Side chains at the interface of a minibinder and a GreA/GreB domain protein

The target is a transcription elongation factor GreA/GreB C-terminal domain-containing protein from Bdellovibrionales: MDKLKFIEHVRSQLLKDMAVLKEAARATAEAATHEESKPENEYDTRGLEASYLAGAQSKRIVETEELLVIYKHLEPKMFGPNDPISATALVQVELNDKKMFFFLMPKGGGLNIDFEGQRIQTITPNSPLGEALLGLKVGQVAIVEKGDQVLEYEILSVQ

The starting design is a 64-residue minibinder: GLEDLRNYKDPEDLIMKIINFLGQNPSEEEVEELKEIIEEAGVELSREDEEELKGIVEFYESLQ

Predicted structure:
Amino acid sequence: MDKLKFIEHVRSQLLKDMAVLKEAARATAEAATHEESKPENEYDTRGLEASYLAGAQSKRIVETEELLVIYKHLEPKMFGPNDPISATALVQVELNDKKMFFFLMPKGGGLNIDFEGQRIQTITPNSPLGEALLGLKVGQVAIVEKGDQVLEYEILSVQ
Amino acid sequence: GLEDLRNYKDPEDLIMKIINFLGQNPSEEEVEELKEIIEEAGVELSREDEEELKGIVEFYESLQ
């Protein structure tokens, strides 16, 4: 219900992001071509930084196109408190008295979406938290060990 | 600023923010705090994204 509106919101946001990314990549490519024609008085590191940024932007465009297809055709599962967390779960957790929302997807982690006054972050099983959440249920604790820290995420709700 | 890095939109945005931050010649203390921010983000980000973020900082440090 709100989950379906959230997913529609993500689709809309990805469309806006794609337009911005394509324009930014076009501008970066123009700058890199312009820099190749400049006199040798510029540092190689400036050209390297531009090439690195162009590569990162191209990767993001490809990923965003894939995500648009995934979200356009997405048929999310509806989860109750006794359903093990799996792909398309919208999970609320608590860590150190701070409540957070995560949306678990097979691809497209790390997106931070503002929706209905809440910040929801997408995650994948390739993240420590995403891996720890898989198969858990409401009331269980996802344990993540990162360096010297042990982080305990209590699962408050799943949709 | 450093707090702005915690309010990133997606992994590419975080990469861009880190590059811009490093380009302003931050103090050694600020670079260490940046490393902590990357570690925190690495709990939620894919391992590949975390490795990329760490690599940017390592590259910067190799040029110092």

On the target, the site spans a helical face that includes Leu48, Tyr52 and Arg60, strands bearing Phe102, Gln121 and Tyr153, and the loop from Thr124 to Ser127. All structures and binding outcomes here come from evaluating computer-modelled interfaces, and none is measured. Each mutant is made from the best binder so far, the incumbent, and compared with it. Substitutions are always in the binder and carry forward only when the mutant becomes the incumbent.

Problem: Is the Asn25 to Gly mutant a weaker or stronger partner for the target?

Solution: Neither, by prediction. This loop position makes no lasting target contact with either residue. Elsewhere, binder Asn7 loses its hydrogen bond to target Arg119 at no apparent cost.

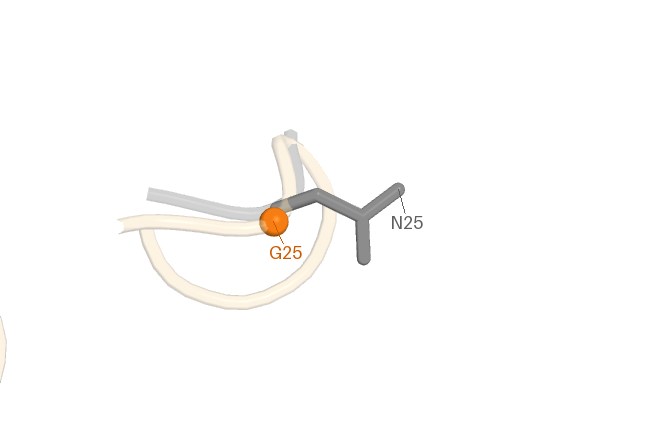
Asn25 to Gly, with the old side chain gray and the new one orange; target residues, otherwise blue, are too distant to be drawn. Each close-up shows one of several predicted models, with close polar atoms joined by dashes; the text counts only contacts that most of the models share.

Problem: Is binding impaired by Leu45 to His?

Solution: Yes, predicted binding is impaired. The loop leucine only grazes target Gly110, Gln121 and Asn126 to Pro128, yet the mutant cannot be placed reliably. Leucine's nonpolar, flexible shape may fit here better than a polar ring.

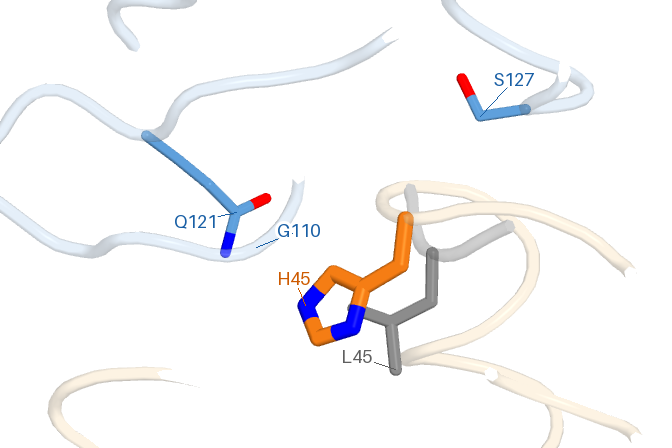
Leu45 to His, beside target Gly110, Gln121 and Ser127.

Problem: If we make Asn7 to Thr and Glu12 to Ala, do we lose affinity?

Solution: Yes, computed affinity falls. In the incumbent, loop residue Asn7 hydrogen-bonds to target Arg119, and Glu12 in helix 2 lies against target Gln57 and Arg60. The mutant has no dependable bound structure. Alanine may offer too little packing surface, but the two effects cannot be separated.

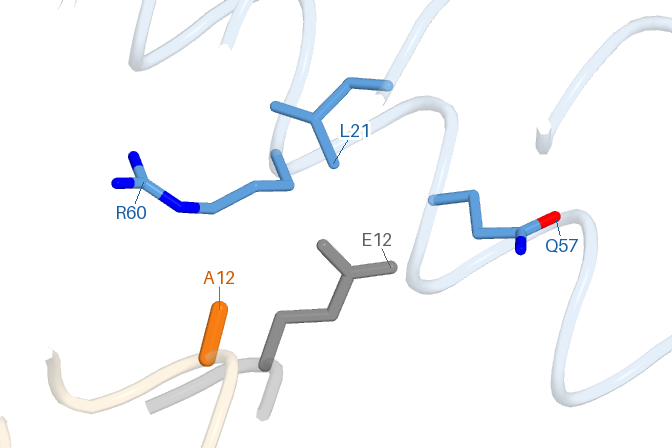
Glu12 to Ala, overlaid on the earlier pose, with target Leu21, Gln57 and Arg60.

Problem: If we introduce Asn7 to Phe and Lys9 to Met, does binding go down?

Solution: Yes, it is predicted to drop. Binder Lys9, in the same loop as Asn7, forms a salt bridge with target Asp17 and pairs backbones with target Asn112. The mutant's placement is uncertain. Two nonpolar side chains probably suit this polar patch poorly, though neither can be blamed alone.

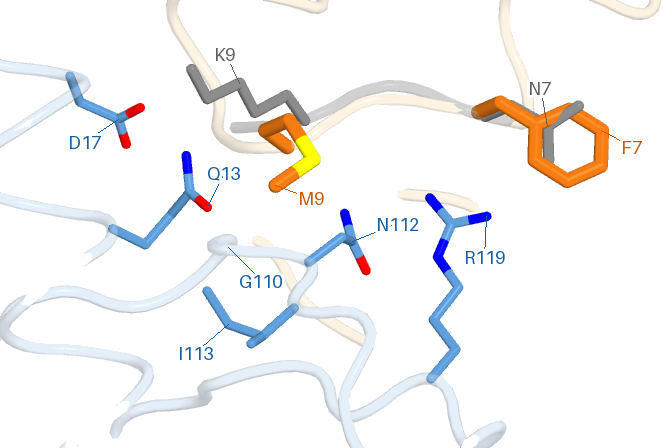
Asn7 to Phe and Lys9 to Met, overlaid on the earlier pose, with target Asp17, Asn112 and Arg119.

Problem: Does Glu12 to Phe weaken or strengthen the binder's grip?

Solution: Neither; the modelled grip is essentially unchanged. The ring keeps the contacts with target Gln57 and Arg60 and adds Leu21 and Ala56. The extra packing may merely offset the loss of a negative charge near the arginine.

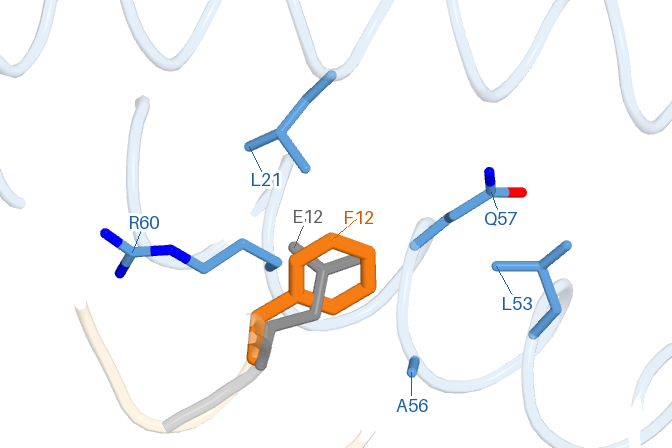
Glu12 to Phe, beside target Leu21, Ala56, Gln57 and Arg60.

Problem: Would the Asp10 to Thr mutant lose grip on the target?

Solution: Yes, its grip is expected to loosen. The loop aspartate forms a salt bridge with target Arg60 but also sits near the like charge of target Asp17. Threonine removes both attraction and repulsion, and no reliable pose emerges. The contacts leave the cause open; perhaps its branched side chain strains the loop.

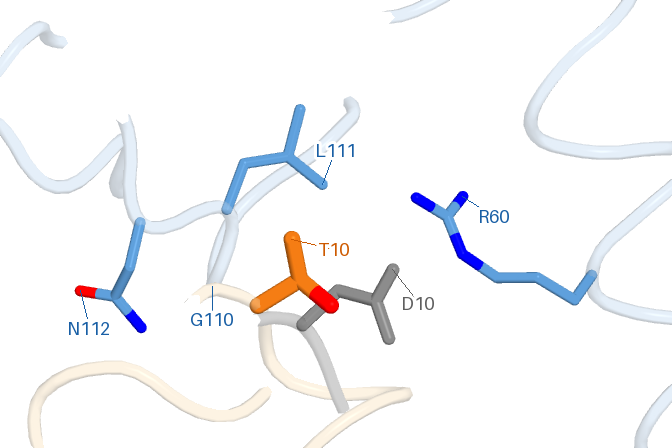
Asp10 to Thr, overlaid on the earlier pose, with target Arg60, Gly110 and Leu111.

Problem: Do Pro11 to Tyr and Leu45 to Asp make a weaker or stronger partner?

Solution: Weaker, the prediction suggests. Pro11 in helix 2 rests on target Gly110, which binder Leu45 also brushes. The mutant finds no convincing fit. Tyrosine could crowd the target backbone, or aspartate could put a charge where a nonpolar group belongs.

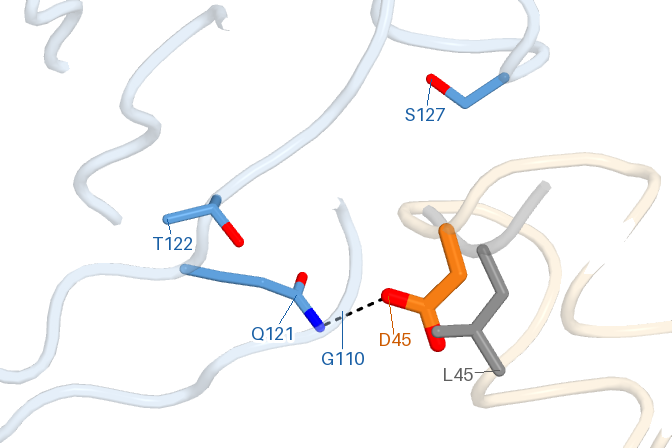
Leu45 to Asp, beside target Gly110, Gln121, Thr122 and Ser127.

Problem: Is binding impaired by Lys9 to Gly with Leu45 to Phe?

Solution: Yes, modelled binding suffers, and the pose becomes uncertain. Glycine cannot keep lysine's salt bridge to target Asp17, while phenylalanine may be too bulky for leucine's place. Either loop substitution could be responsible.

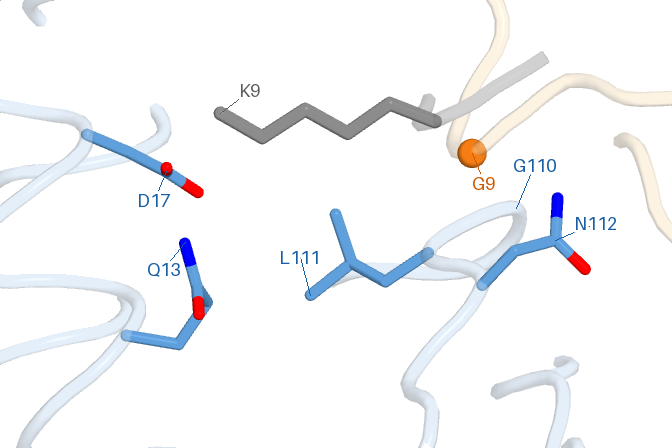
Lys9 to Gly, overlaid on the earlier pose, with target Asp17 and Asn112.

Problem: If we make Val43 to Gly, do we lose affinity?

Solution: Yes, predicted affinity falls. Val43 in helix 3 nestles against target Lys146, Leu151 and Tyr153, and its backbone hydrogen-bonds to that of target Leu129. Glycine has no side chain to pack and tends to loosen helices, which may explain why the mutant lacks a settled pose.

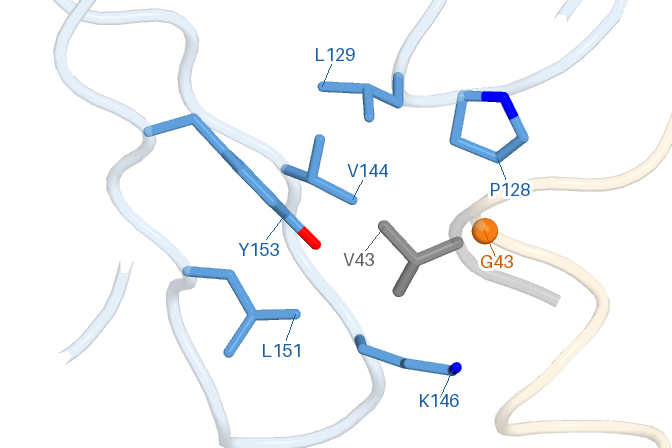
Val43 to Gly, beside target Leu129, Lys146, Leu151 and Tyr153.

Problem: If we introduce Pro11 to Ala, does binding go down?

Solution: Yes, computed binding drops. Proline's contact with target Gly110 gives way to an ill-defined complex. A glycine leaves the target's backbone exposed, and alanine may be too small to cover it.

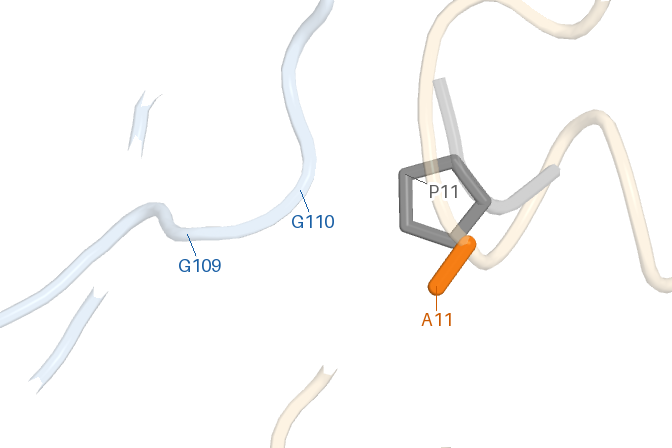
Pro11 to Ala, beside target Gly109 and Gly110.

Problem: Do Asn7 to Phe and Arg47 to Glu weaken or strengthen the grip?

Solution: They are predicted to weaken it. Arg47 in helix 4 hydrogen-bonds to the backbone of target Asn126 and forms a salt bridge with target Glu131. The mutant yields no trustworthy pose. Charge reversal plausibly brings repulsion, but the substitution at position 7 may also contribute.

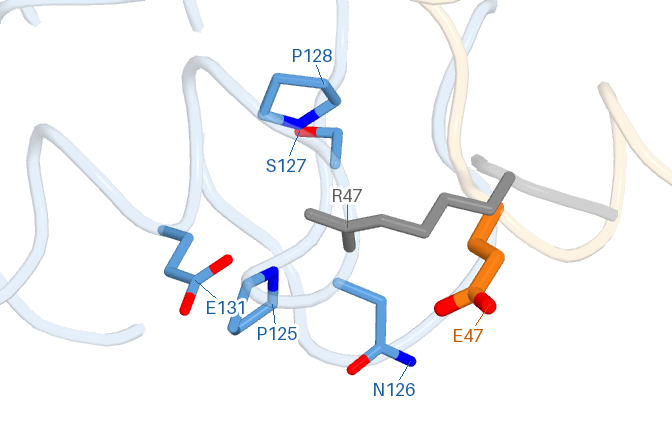
Arg47 to Glu, beside target Asn126 and Glu131.

Problem: Would the Glu44 to Phe mutant lose grip on the target?

Solution: No, its predicted grip tightens greatly, and it becomes the incumbent. Glu44 in helix 3 lies against target Phe102 and Gln121, with a backbone hydrogen bond to target Ser127. Phenylalanine loses that bond but keeps the packing and extends it to target Leu129 and Tyr153. This largely hydrophobic pocket probably prefers a ring to a carboxylate, which is costly to strip of water. Binder Glu39 also gains a salt bridge with target Lys146.

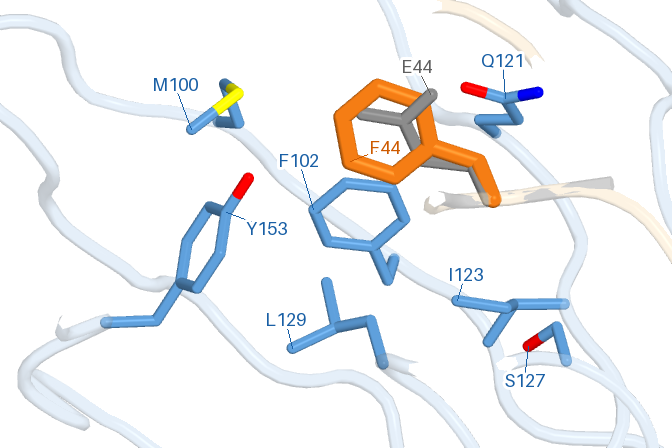
Glu44 to Phe, among target Phe102, Gln121, Leu129 and Tyr153.

Problem: Is the Lys9 to Leu mutant a weaker or stronger partner?

Solution: Far weaker, by prediction. Lysine links its loop to target Asp17 and Asn112, whereas the leucine mutant cannot be positioned with confidence. This substitution stands alone and agrees with the paired methionine and glycine results, suggesting that the position needs a long, positively charged side chain.

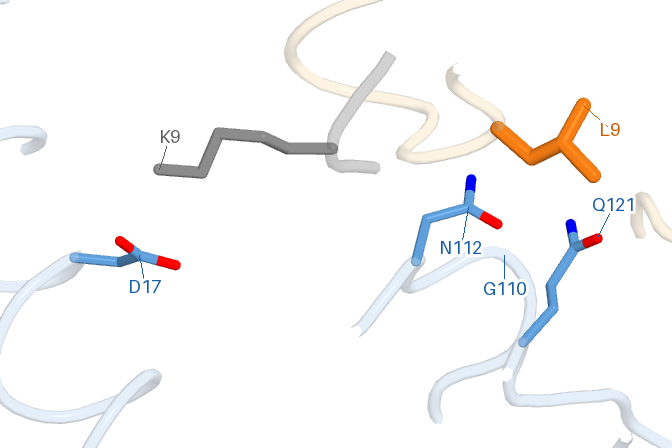
Lys9 to Leu, overlaid on the earlier pose, with target Asp17 and Asn112.

Problem: Is binding impaired by Phe59 to Trp?

Solution: No, modelled binding is preserved, and the incumbent stays. Either ring in helix 4 leans on target Leu48, and tryptophan also reaches target Thr45. Meanwhile binder Lys54 approaches the like charge of target Lys146. The smaller ring seems sufficient.

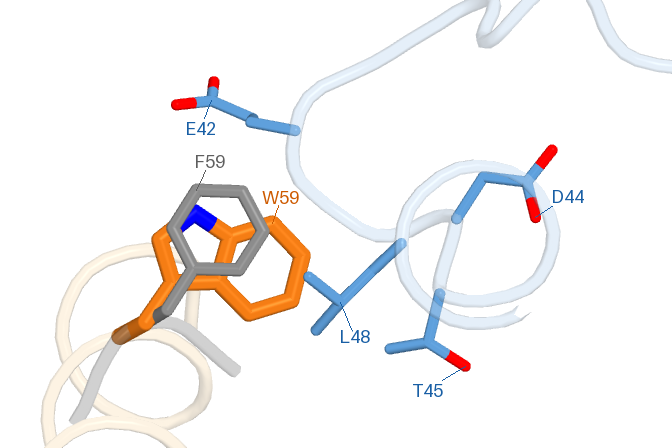
Phe59 to Trp, beside target Thr45 and Leu48.

Problem: If we make Ile15 to Ala, do we lose affinity?

Solution: No, we gain predicted affinity, and Ala15 joins Phe44 in the incumbent. Isoleucine in helix 2 only skims target Tyr52, while alanine packs against it, as binder Met16 now does too. The smaller side chain may let the helix settle closer to the ring. The gain comes even though binder Lys54 moves near target Lys146.

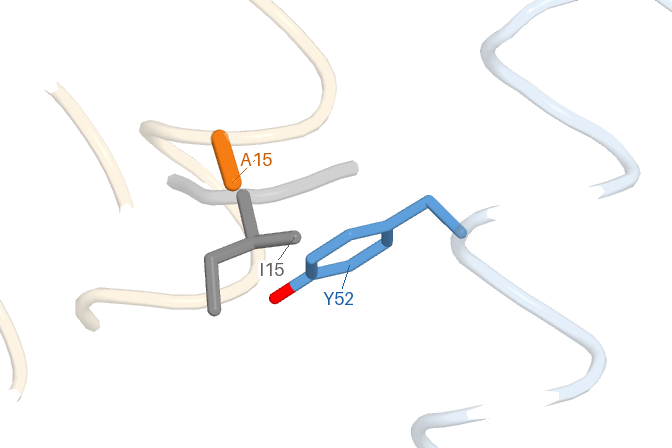
Ile15 to Ala, beside target Tyr52.

Problem: If we introduce Asp10 to Ser, does binding go down?

Solution: No, computed binding holds steady, and the incumbent keeps Asp10. Serine trades the salt bridge with target Arg60 for faint contact with target Gly110 and Leu111. Binder Lys9 also loses its bridge to target Asp17. Neither bridge looks indispensable in this design, so their loss may not fully explain the earlier results at positions 9 and 10.

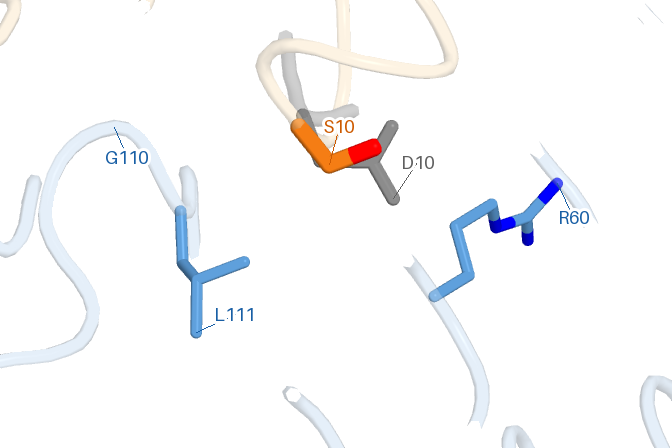
Asp10 to Ser, beside target Arg60, Gly110 and Leu111.

Problem: Do Glu12 to Tyr and Ser46 to Asp weaken or strengthen the grip?

Solution: They strengthen the predicted grip, and both enter the incumbent. Tyrosine gives up the salt bridge that Glu12 by now makes with target Arg60, and spreads across target Leu21, Ala56, Gln57 and Arg60. Loop position 46 shifts from touching target Asn126 to packing and hydrogen-bonding with target Thr124. Binder Asp10 also gains packing against target Arg60. Phe12 made similar contacts earlier without benefit, which hints at a role for Asp46, but neither substitution is tested alone.

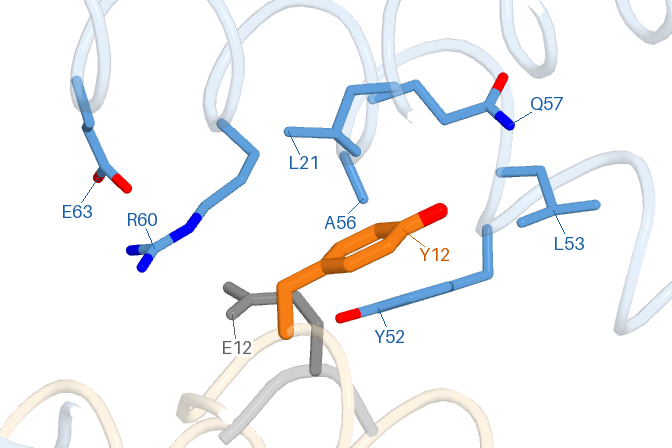
Glu12 to Tyr, beside target Leu21, Ala56, Gln57 and Arg60.

Problem: Would the Pro11 to Ile mutant lose grip on the target?

Solution: No, its expected grip stays about the same, and proline is retained. Where proline rests on target Gly110, isoleucine lightly brushes Gly109 and Gly110. Binder Lys9 and Tyr12 gain packing with target Asp17 and Leu53 respectively, while binder Glu39 loses its bridge to target Lys146. Isoleucine may supply bulk that alanine lacks, although the two are tested in different incumbents.

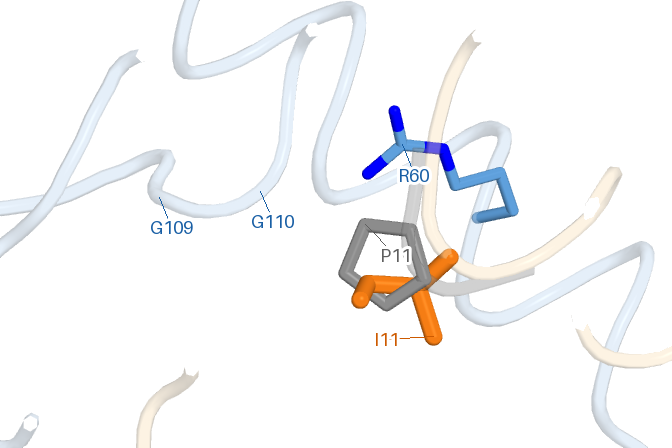
Pro11 to Ile, beside target Arg60, Gly109 and Gly110.

The best design overall carries Glu12 to Tyr, Ile15 to Ala, Glu44 to Phe and Ser46 to Asp, and is predicted to bind far better than the start: GLEDLRNYKDPYDLAMKIINFLGQNPSEEEVEELKEIIEEAGVFLDREDEEELKGIVEFYESLQ

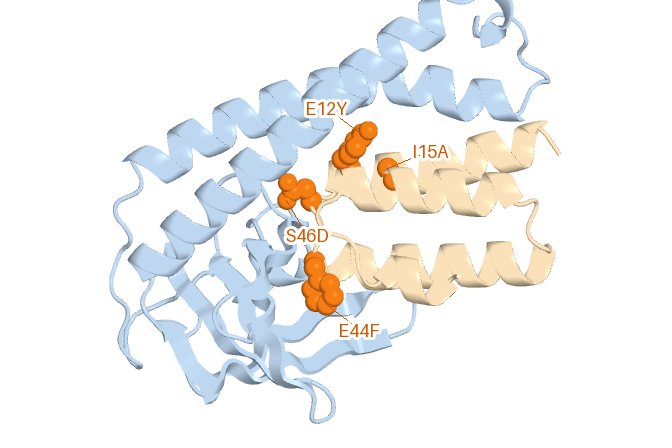
The final complex, with the target pale blue, the binder pale orange and the side chains that differ from the start as orange spheres.

Above all, the predictions favor an aromatic ring at binder position 44, set among target Met100, Phe102, Leu129 and Tyr153, with binder Val43 and Leu45 kept beside it. Against target Tyr52 they favor a small residue at binder position 15. They also favor binder Tyr12 and Asp46 as a pair, the ring on the target's helical face and the hydrogen-bond acceptor at target Thr124.

Elsewhere in the binder, they support keeping Lys9 and, less certainly, Arg47. Depending on the design, they tolerate aspartate or serine at 10, proline or isoleucine at 11, and phenylalanine or tryptophan at 59. They argue against a nonpolar residue at 9, threonine at 10, alanine at 11, glycine at 43, glutamate at 44 and histidine at 45.